The binder covers a surface where two helices lie beside the edge of a sheet, with exposed hydrophobic side chains in the middle and charged ones at the rim. The target is the phosphocarrier protein HPr from Lachnospiraceae, and the binder is an antibody Fv. All structures and outcomes here come from a predictive model, and none has been measured in the lab.

Target sequence: MESVKICFDNADEVWKFVNTIRKFDGEYDLAMGSYTVDAKSILGVCALGTGKSLELKLINPKGEENQLLTALHEYMVKK

Starting design: VH: EVQLVQSGAEVKKPGSSVKVSCKASGGTSSNVIYSWVRQAPGQGLEWMGVILASAGFTNYAQKFQGRVTITADESTSTAYMELSSLRSEDTAVYYCARLGDGQDALGSWGQGTLVTVSS VL: NFMLTQPHSVSESPGKTVTISCTRSSGSISSGYVQWYQQRPGSAPTTVIYENDERPSGVPDRFSGSIDSSSNSASLTISGLKTEDEADYYCQSLDISSSVFVFGGGTKLTVL

Predicted complex (target, then binder):
Amino acid sequence: MESVKICFDNADEVWKFVNTIRKFDGEYDLAMGSYTVDAKSILGVCALGTGKSLELKLINPKGEENQLLTALHEYMVKK
Amino acid sequence: EVQLVQSGAEVKKPGSSVKVSCKASGGTSSNVIYSWVRQAPGQGLEWMGVILASAGFTNYAQKFQGRVTITADESTSTAYMELSSLRSEDTAVYYCARLGDGQDALGSWGQGTLVTVSS
Amino acid sequence: NFMLTQPHSVSESPGKTVTISCTRSSGSISSGYVQWYQQRPGSAPTTVIYENDERPSGVPDRFSGSIDSSSNSASLTISGLKTEDEADYYCQSLDISSSVFVFGGGTKLTVL
Repeated sequence: MESVKICFDNADEVWKFVNTIRKFDGEYDLAMGSYTVDAKSILGVCALGTGKSLELKLINPKGEENQLLTALHEYMVKK
Repeated sequence: EVQLVQSGAEVKKPGSSVKVSCKASGGTSSNVIYSWVRQAPGQGLEWMGVILASAGFTNYAQKFQGRVTITADESTSTAYMELSSLRSEDTAVYYCARLGDGQDALGSWGQGTLVTVSS
Repeated sequence: NFMLTQPHSVSESPGKTVTISCTRSSGSISSGYVQWYQQRPGSAPTTVIYENDERPSGVPDRFSGSIDSSSNSASLTISGLKTEDEADYYCQSLDISSSVFVFGGGTKLTVL
């Protein structure tokens, strides 16, 4: 399963991220360790919080993974 | 469609506790979020708290902090709300609600549970 | 946290249009989705608008929602009013920074 690491600095980034990912048809989860939420849920993503490394899991990207990752570039954590 | 069925009405004395259940049927999504909202007679909706069991997350309105406990049993698709140290002003209809899949809205509401606190 | 302020009551005649406002006290109305709930007497609330302007299945298209950044408010508009629309209406938004649901005080709609 493909995944990338992301991080939010503040609540505005959470809002922008969720609004961006909702434009895509695929199924995506956001995880903090064993805890997993729907990446398209604002409340779910808020529950994971800001200022920490999260794992975006591409559960069923439906061929749009390149466009998605380009759109989400600003949230990606450099390795 | 998700249906939420709550436990029956309760009459309680001041200082006691009440635990209301909310059983969900239908729906297939993980990452379920339950919220509890109450409504005193003739008053508006008052948010109490939320649980996202898959993230180990609960959050309560400050007014209820220390008196409310919200839990969920994912194996039975049931959420619970317990309110302790009851007072007469806690007399209200208590609603559970569940976010719709892929939505940030209370999509399904339970029928409500009347809790009457009287001496 | 912020507050959502609604008028206490509104009224209008059958067939006319009514708009119910929902004004956010601090922060931007655009910083979270606004939902609208209808509650008929003796019944649980039901959702009539979610995510600012979307209608759930089964809600007539005469119900519409909008937000206005300049007045920092959301609006529920009901056209072609019917007597069955007489109910209490609540707006709601999420305070993302604290993960707290905020309800408006509610508006009693009377159809005369």

Binder residues are marked HC (heavy chain) or LC (light chain) and numbered sequentially along each chain, without an antibody numbering scheme. Unmarked residues belong to the target. At the start, hydrophobic residues from both chains gather around I42 and L43, HC D104 and LC E51 pair with R22, and the first two HC loops lie along Y35 to D38. Each step alters the template, meaning the best design so far, and is judged against it.

## Step 1: HC 57 and 104

Swapping F to R at HC position 57 and D to Q at HC position 104 makes the design far less likely to bind, by the model. HC F57 rests against A47, while HC D104 forms a salt bridge with R22 and hydrogen bonds to S41 and the backbone of I42 and L43. The variant cannot be placed reliably, so its contacts are unknown. Losing the ring, the negative charge or both could be responsible.

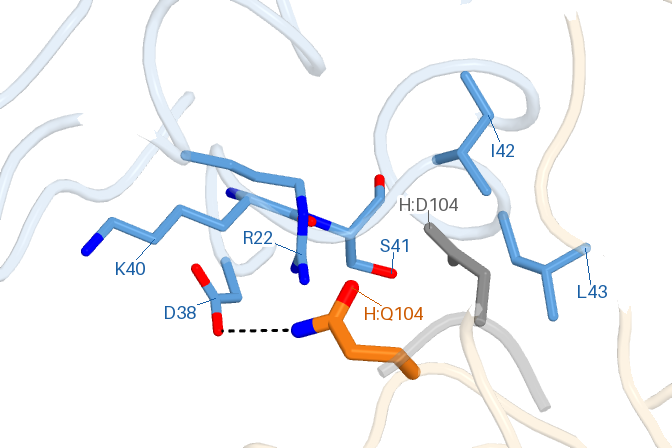
D to Q at HC position 104, with the old side chain gray, the new one orange and target residues, including R22, S41, I42 and L43, blue. Dashes in these pictures mark polar contacts in a single prediction; some don't hold up in repeat predictions, and the text doesn't count them.

## Step 2: LC 96

With I to L at LC position 96, predicted binding becomes less likely. The isoleucine fits among A11, W15, I42 and C46. Leucine is the same size but branches farther from the backbone, so shape may matter, although the modelled complex is too uncertain to show how.

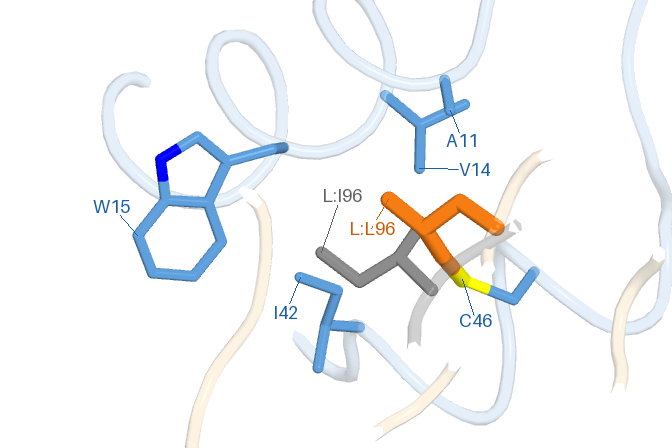
I to L at LC position 96, beside A11, W15, I42 and C46.

## Step 3: HC 31

The model rates N to H at HC position 31 as far more likely to bind. Asparagine touches V37 and D38. Histidine keeps those contacts and adds hydrogen bonds to D29 and the backbone of T36. Its ring offers a broad face along with polar nitrogens, which plausibly suits this partly acidic sheet edge. This variant becomes the template.

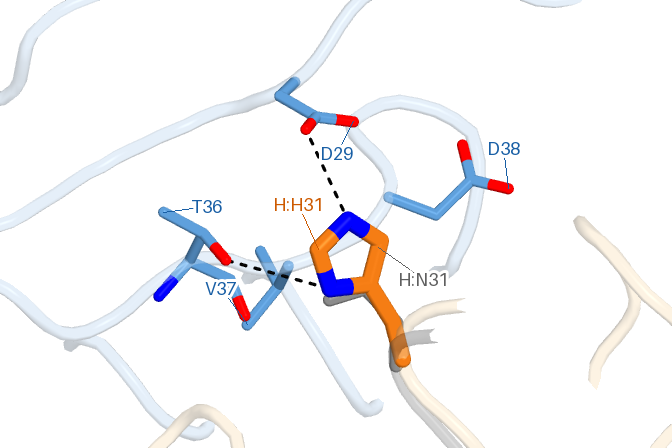
N to H at HC position 31, with D29, T36, V37 and D38.

## Step 4: LC 33

Changing Y to W at LC position 33 lowers the modelled chance of binding. Tyrosine lies against W15 and I42 and hydrogen bonds to N19. Tryptophan touches more of the helix, including V18 and R22, but lacks that bond, and HC H31 loses its bond to the T36 backbone. The extra surface apparently does not repay the lost polar contacts.

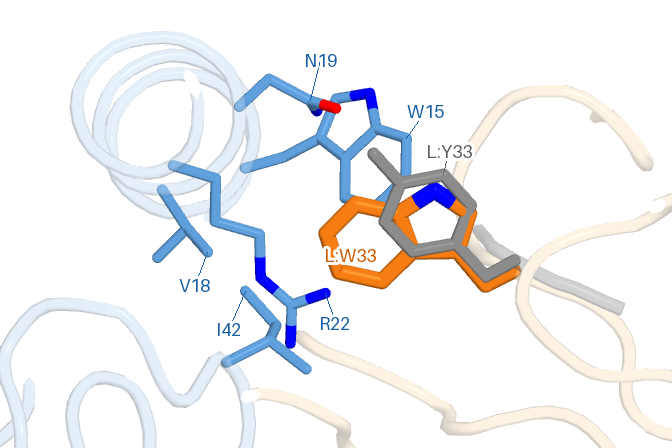
Y to W at LC position 33, among W15, V18, N19, R22 and I42.

## Step 5: HC 55 and LC 33

Together, A to D at HC position 55 and Y to R at LC position 33 leave the design much less likely to bind in the model. HC A55 grazes a mostly hydrophobic patch that includes Y35, V37 and L48, and LC Y33 leans on W15 and I42. No dependable structure emerges for the variant. Both swaps bring charge toward nonpolar surfaces, so either could be costly.

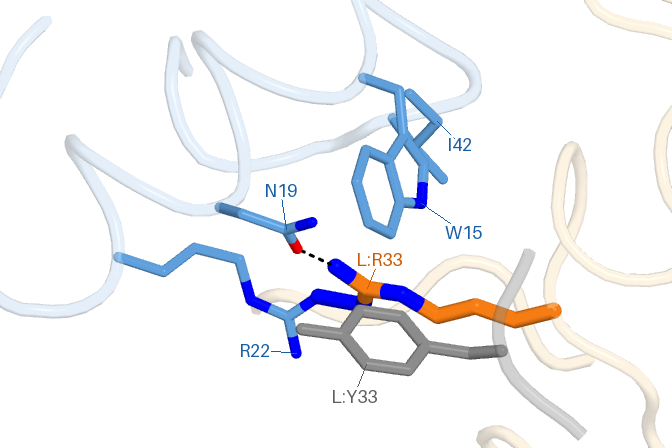
Y to R at LC position 33, near W15, N19, R22 and I42.

## Step 6: LC 33 and 99

Combining Y to F at LC position 33 with S to D at LC position 99 sharply reduces the predicted likelihood of binding. Phenylalanine lacks the hydroxyl that bonds to N19, and aspartate puts a charge where serine skims L43 and C46. Both are reasonable suspects, but the model settles on no trustworthy arrangement that would separate them.

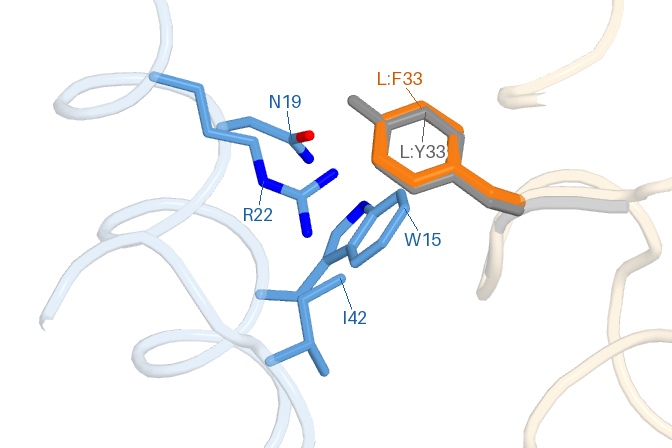
Y to F at LC position 33, shown with W15, N19, R22 and I42.

## Step 7: HC 57 and LC 33

A design with F to K at HC position 57 and Y to V at LC position 33 is far less likely to bind, by the model. Lysine trades the ring's packing against A47 for a bond to its backbone and contact with Y35. Valine still reaches W15 and I42 but cannot bond to N19. Elsewhere, HC D104 loses its salt bridge with R22, and HC D101 comes close to the like-charged D38, suggesting that the disturbance spreads across the interface.

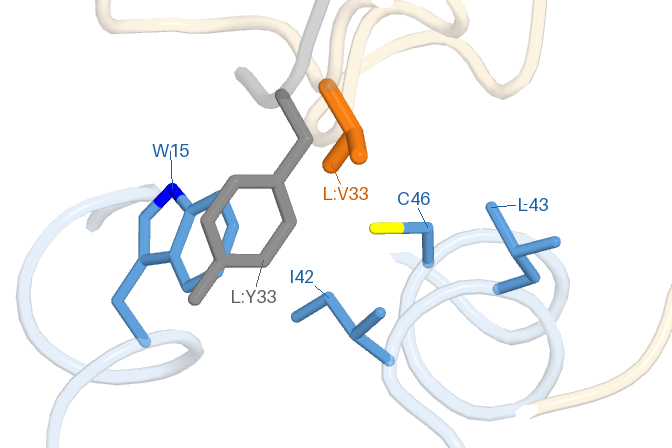
Y to V at LC position 33, with the old binder laid onto the new pose near W15, I42, L43 and C46.

## Step 8: HC 55 and 57

After A to F at HC position 55 and F to V at HC position 57, binding is computed to be much less likely. The new phenylalanine meets Y35, A47 and L48, while the valine hardly reaches A47. HC V50 loses contact with L43, and HC S54 loses its bond to the T36 backbone. Relocating the bulk may unseat this loop, though neither swap is tested alone.

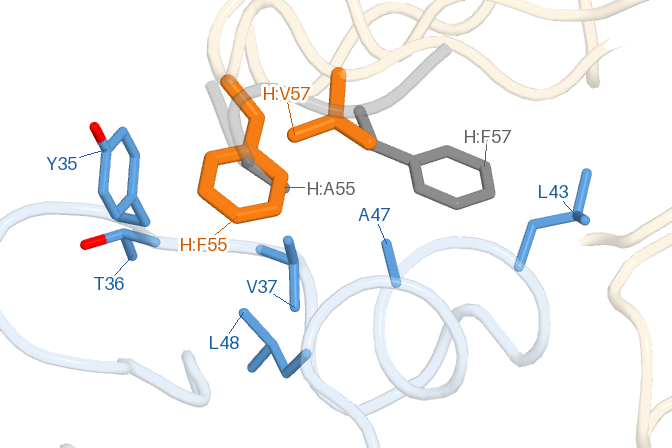
A to F at HC position 55 and F to V at HC position 57, near Y35, T36, A47 and L48.

## Step 9: HC 104

On its own, D to W at HC position 104 makes predicted binding far less likely. Tryptophan lies against W15, R22 and I42, but gives up the salt bridge with R22 and the bonds to the I42 and L43 backbone. Nearby packing also suffers. Backbone amides at the start of a helix often welcome a small acidic side chain, a reading that fits step 1 too.

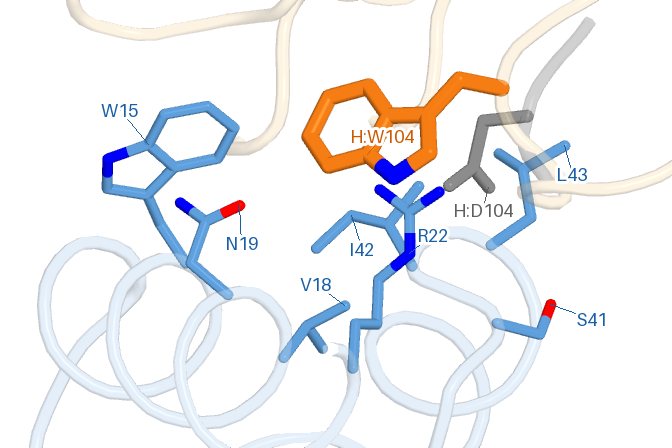
D to W at HC position 104, with W15, R22, I42 and L43.

## Step 10: HC 30 and LC 99

Swapping S to R at HC position 30 and S to K at LC position 99 makes the design more likely to bind, by the model. HC S30 has no lasting contact, whereas arginine forms salt bridges with E27, D29 and D38. The long LC K99 settles against C46 and A47, in a region serine only brushes. Either swap may supply the gain, which comes despite HC D104 losing its bond to the L43 backbone. Both join HC H31 in the template.

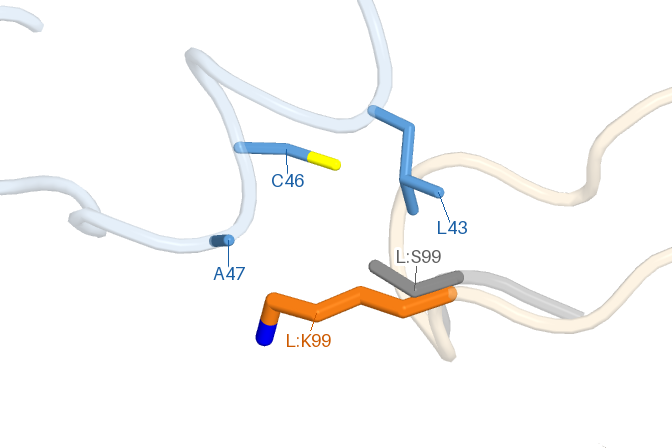
S to K at LC position 99, beside L43, C46 and A47.

## Step 11: HC 30

With R to K at HC position 30, the modelled chance of binding is about unchanged. Lysine keeps the salt bridge with D29 but not those with E27 and D38, so arginine's wider network seems dispensable. The template retains arginine.

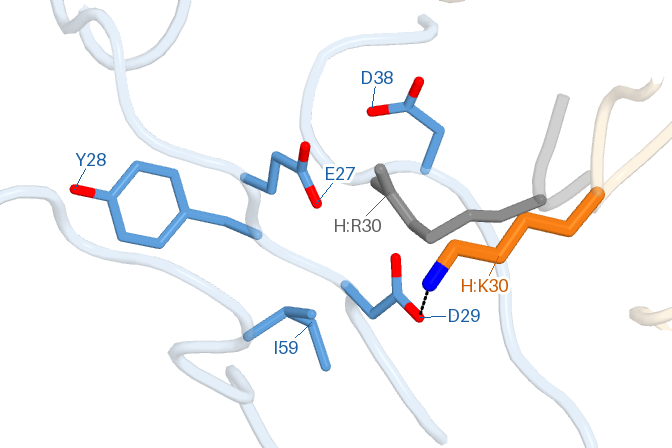
R to K at HC position 30, near E27, D29 and D38.

## Step 12: HC 32

Changing V to P at HC position 32 raises the predicted likelihood of binding. Neither residue makes steady contact with the target, so direct contacts do not explain the result. Proline restricts the backbone and may steady the loop carrying HC R30 and HC H31. Farther away, LC Y33 gains packing against N19, as does LC K99 against L43. The proline enters the template.

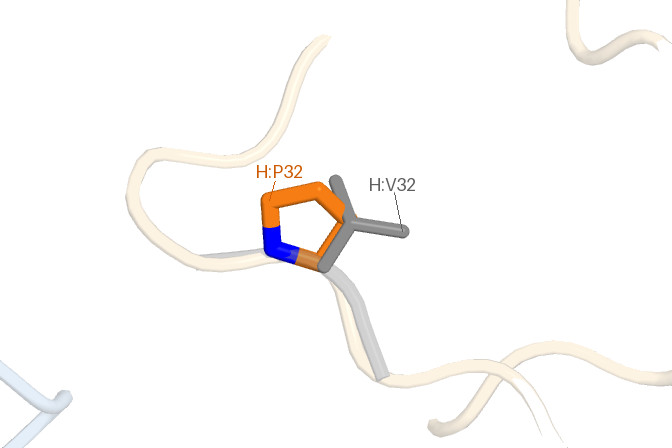
V to P at HC position 32, with no target residue close enough to draw.

## Step 13: LC 94 and 96

Pairing L to I at LC position 94 with I to L at LC position 96 leaves the design about as likely to bind in the model. LC I94 loses the hold that leucine has on I42 and L43, and HC V50 and HC F57 also part from L43. LC L96 still meets W15, I42 and C46. The contacts do not explain why these losses are tolerated. The contrast with step 2 could reflect the different template or the accompanying swap. Neither swap is kept.

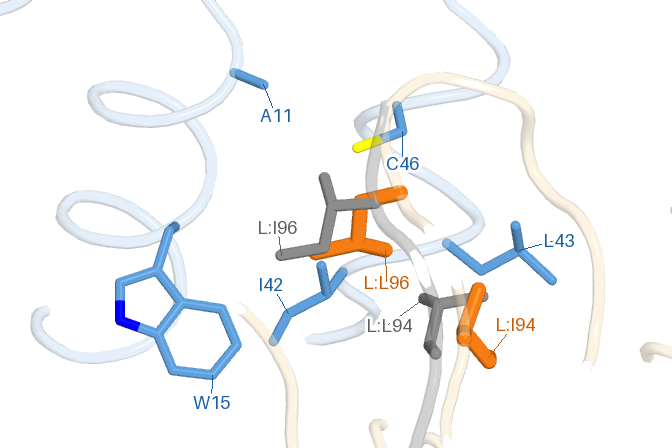
L to I at LC position 94 and I to L at LC position 96, with W15, I42, L43 and C46.

## Step 14: HC 52

The model finds L to K at HC position 52 far less likely to bind. Leucine sits against V37, and lysine touches both V37 and G44. HC D104 gains a bond to S41, while LC Y33 loses its packing against N19. These modest shifts hardly account for so large a drop, but burying a charge without an acidic partner might.

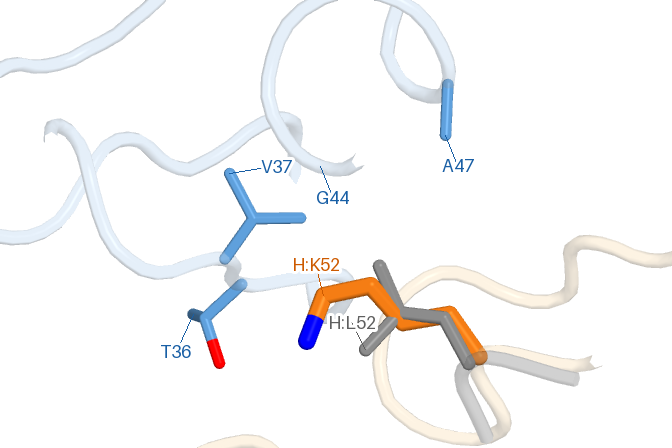
L to K at HC position 52, beside T36, V37, G44 and A47.

## Step 15: LC 30

Swapping S to G at LC position 30 makes little difference to predicted binding. Both residues only graze W15, as expected of a position on the fringe of the interface. The template keeps serine.

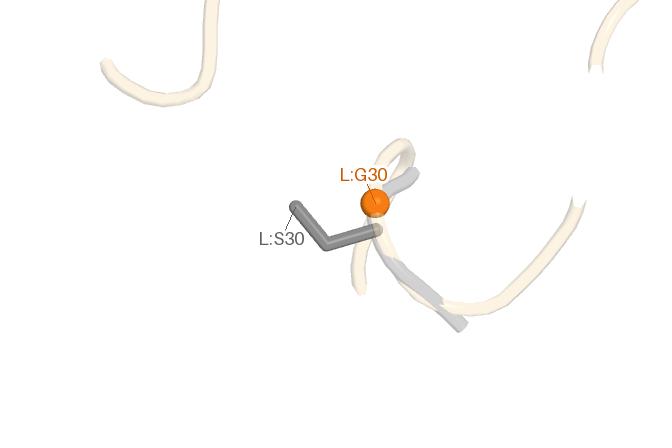
S to G at LC position 30, with no target residue near enough to be shown.

## What this target wants

The best design in the series is the template from step 12. It carries S to R at HC position 30, N to H at HC position 31, V to P at HC position 32 and S to K at LC position 99. By the model, it is far more likely to bind than the start, and its interface is predicted with confidence.

Final design: VH: EVQLVQSGAEVKKPGSSVKVSCKASGGTSRHPIYSWVRQAPGQGLEWMGVILASAGFTNYAQKFQGRVTITADESTSTAYMELSSLRSEDTAVYYCARLGDGQDALGSWGQGTLVTVSS VL: NFMLTQPHSVSESPGKTVTISCTRSSGSISSGYVQWYQQRPGSAPTTVIYENDERPSGVPDRFSGSIDSSSNSASLTISGLKTEDEADYYCQSLDISSKVFVFGGGTKLTVL

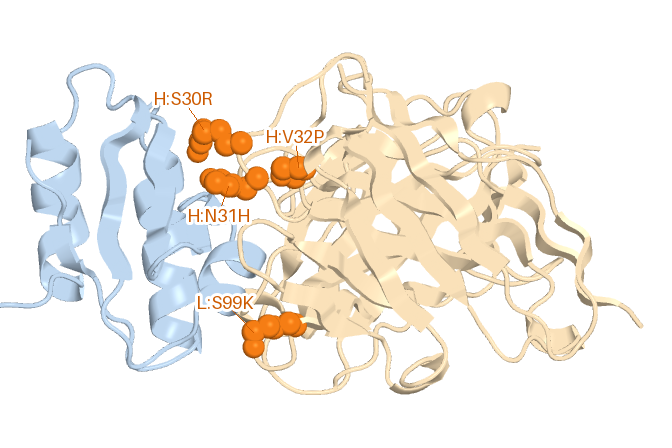
The whole final complex, with the target pale blue, the binder pale orange and side chains that differ from the start as orange spheres.

The predictions favor hydrophobic cover over I42, L43, C46 and A47, supplied by HC I33, HC V50, HC F57, LC L94, LC I96 and LC F101, with leucine at HC 52 against V37. Around that center they favor well-placed polar groups: aspartate at HC 104 joining LC E51 at R22, and tyrosine at LC 33 covering W15 while bonding to N19.

At the sheet edge, histidine at HC 31 gives the clearest single gain, and HC S54 bonds to the T36 backbone. Proline is favored at HC 32, perhaps for loop shape. Arginine or lysine at HC 30, facing the acidic patch, does well alongside lysine at LC 99, though their separate contributions are unknown.

The predictions argue against lysine at HC 52 and against trading the polar contacts of HC 104 or LC 33 for tryptophan's bulk. Every design that replaces HC F57 also fares poorly, though always with a second swap. On this surface, touching more of the target is no assurance of better predicted binding.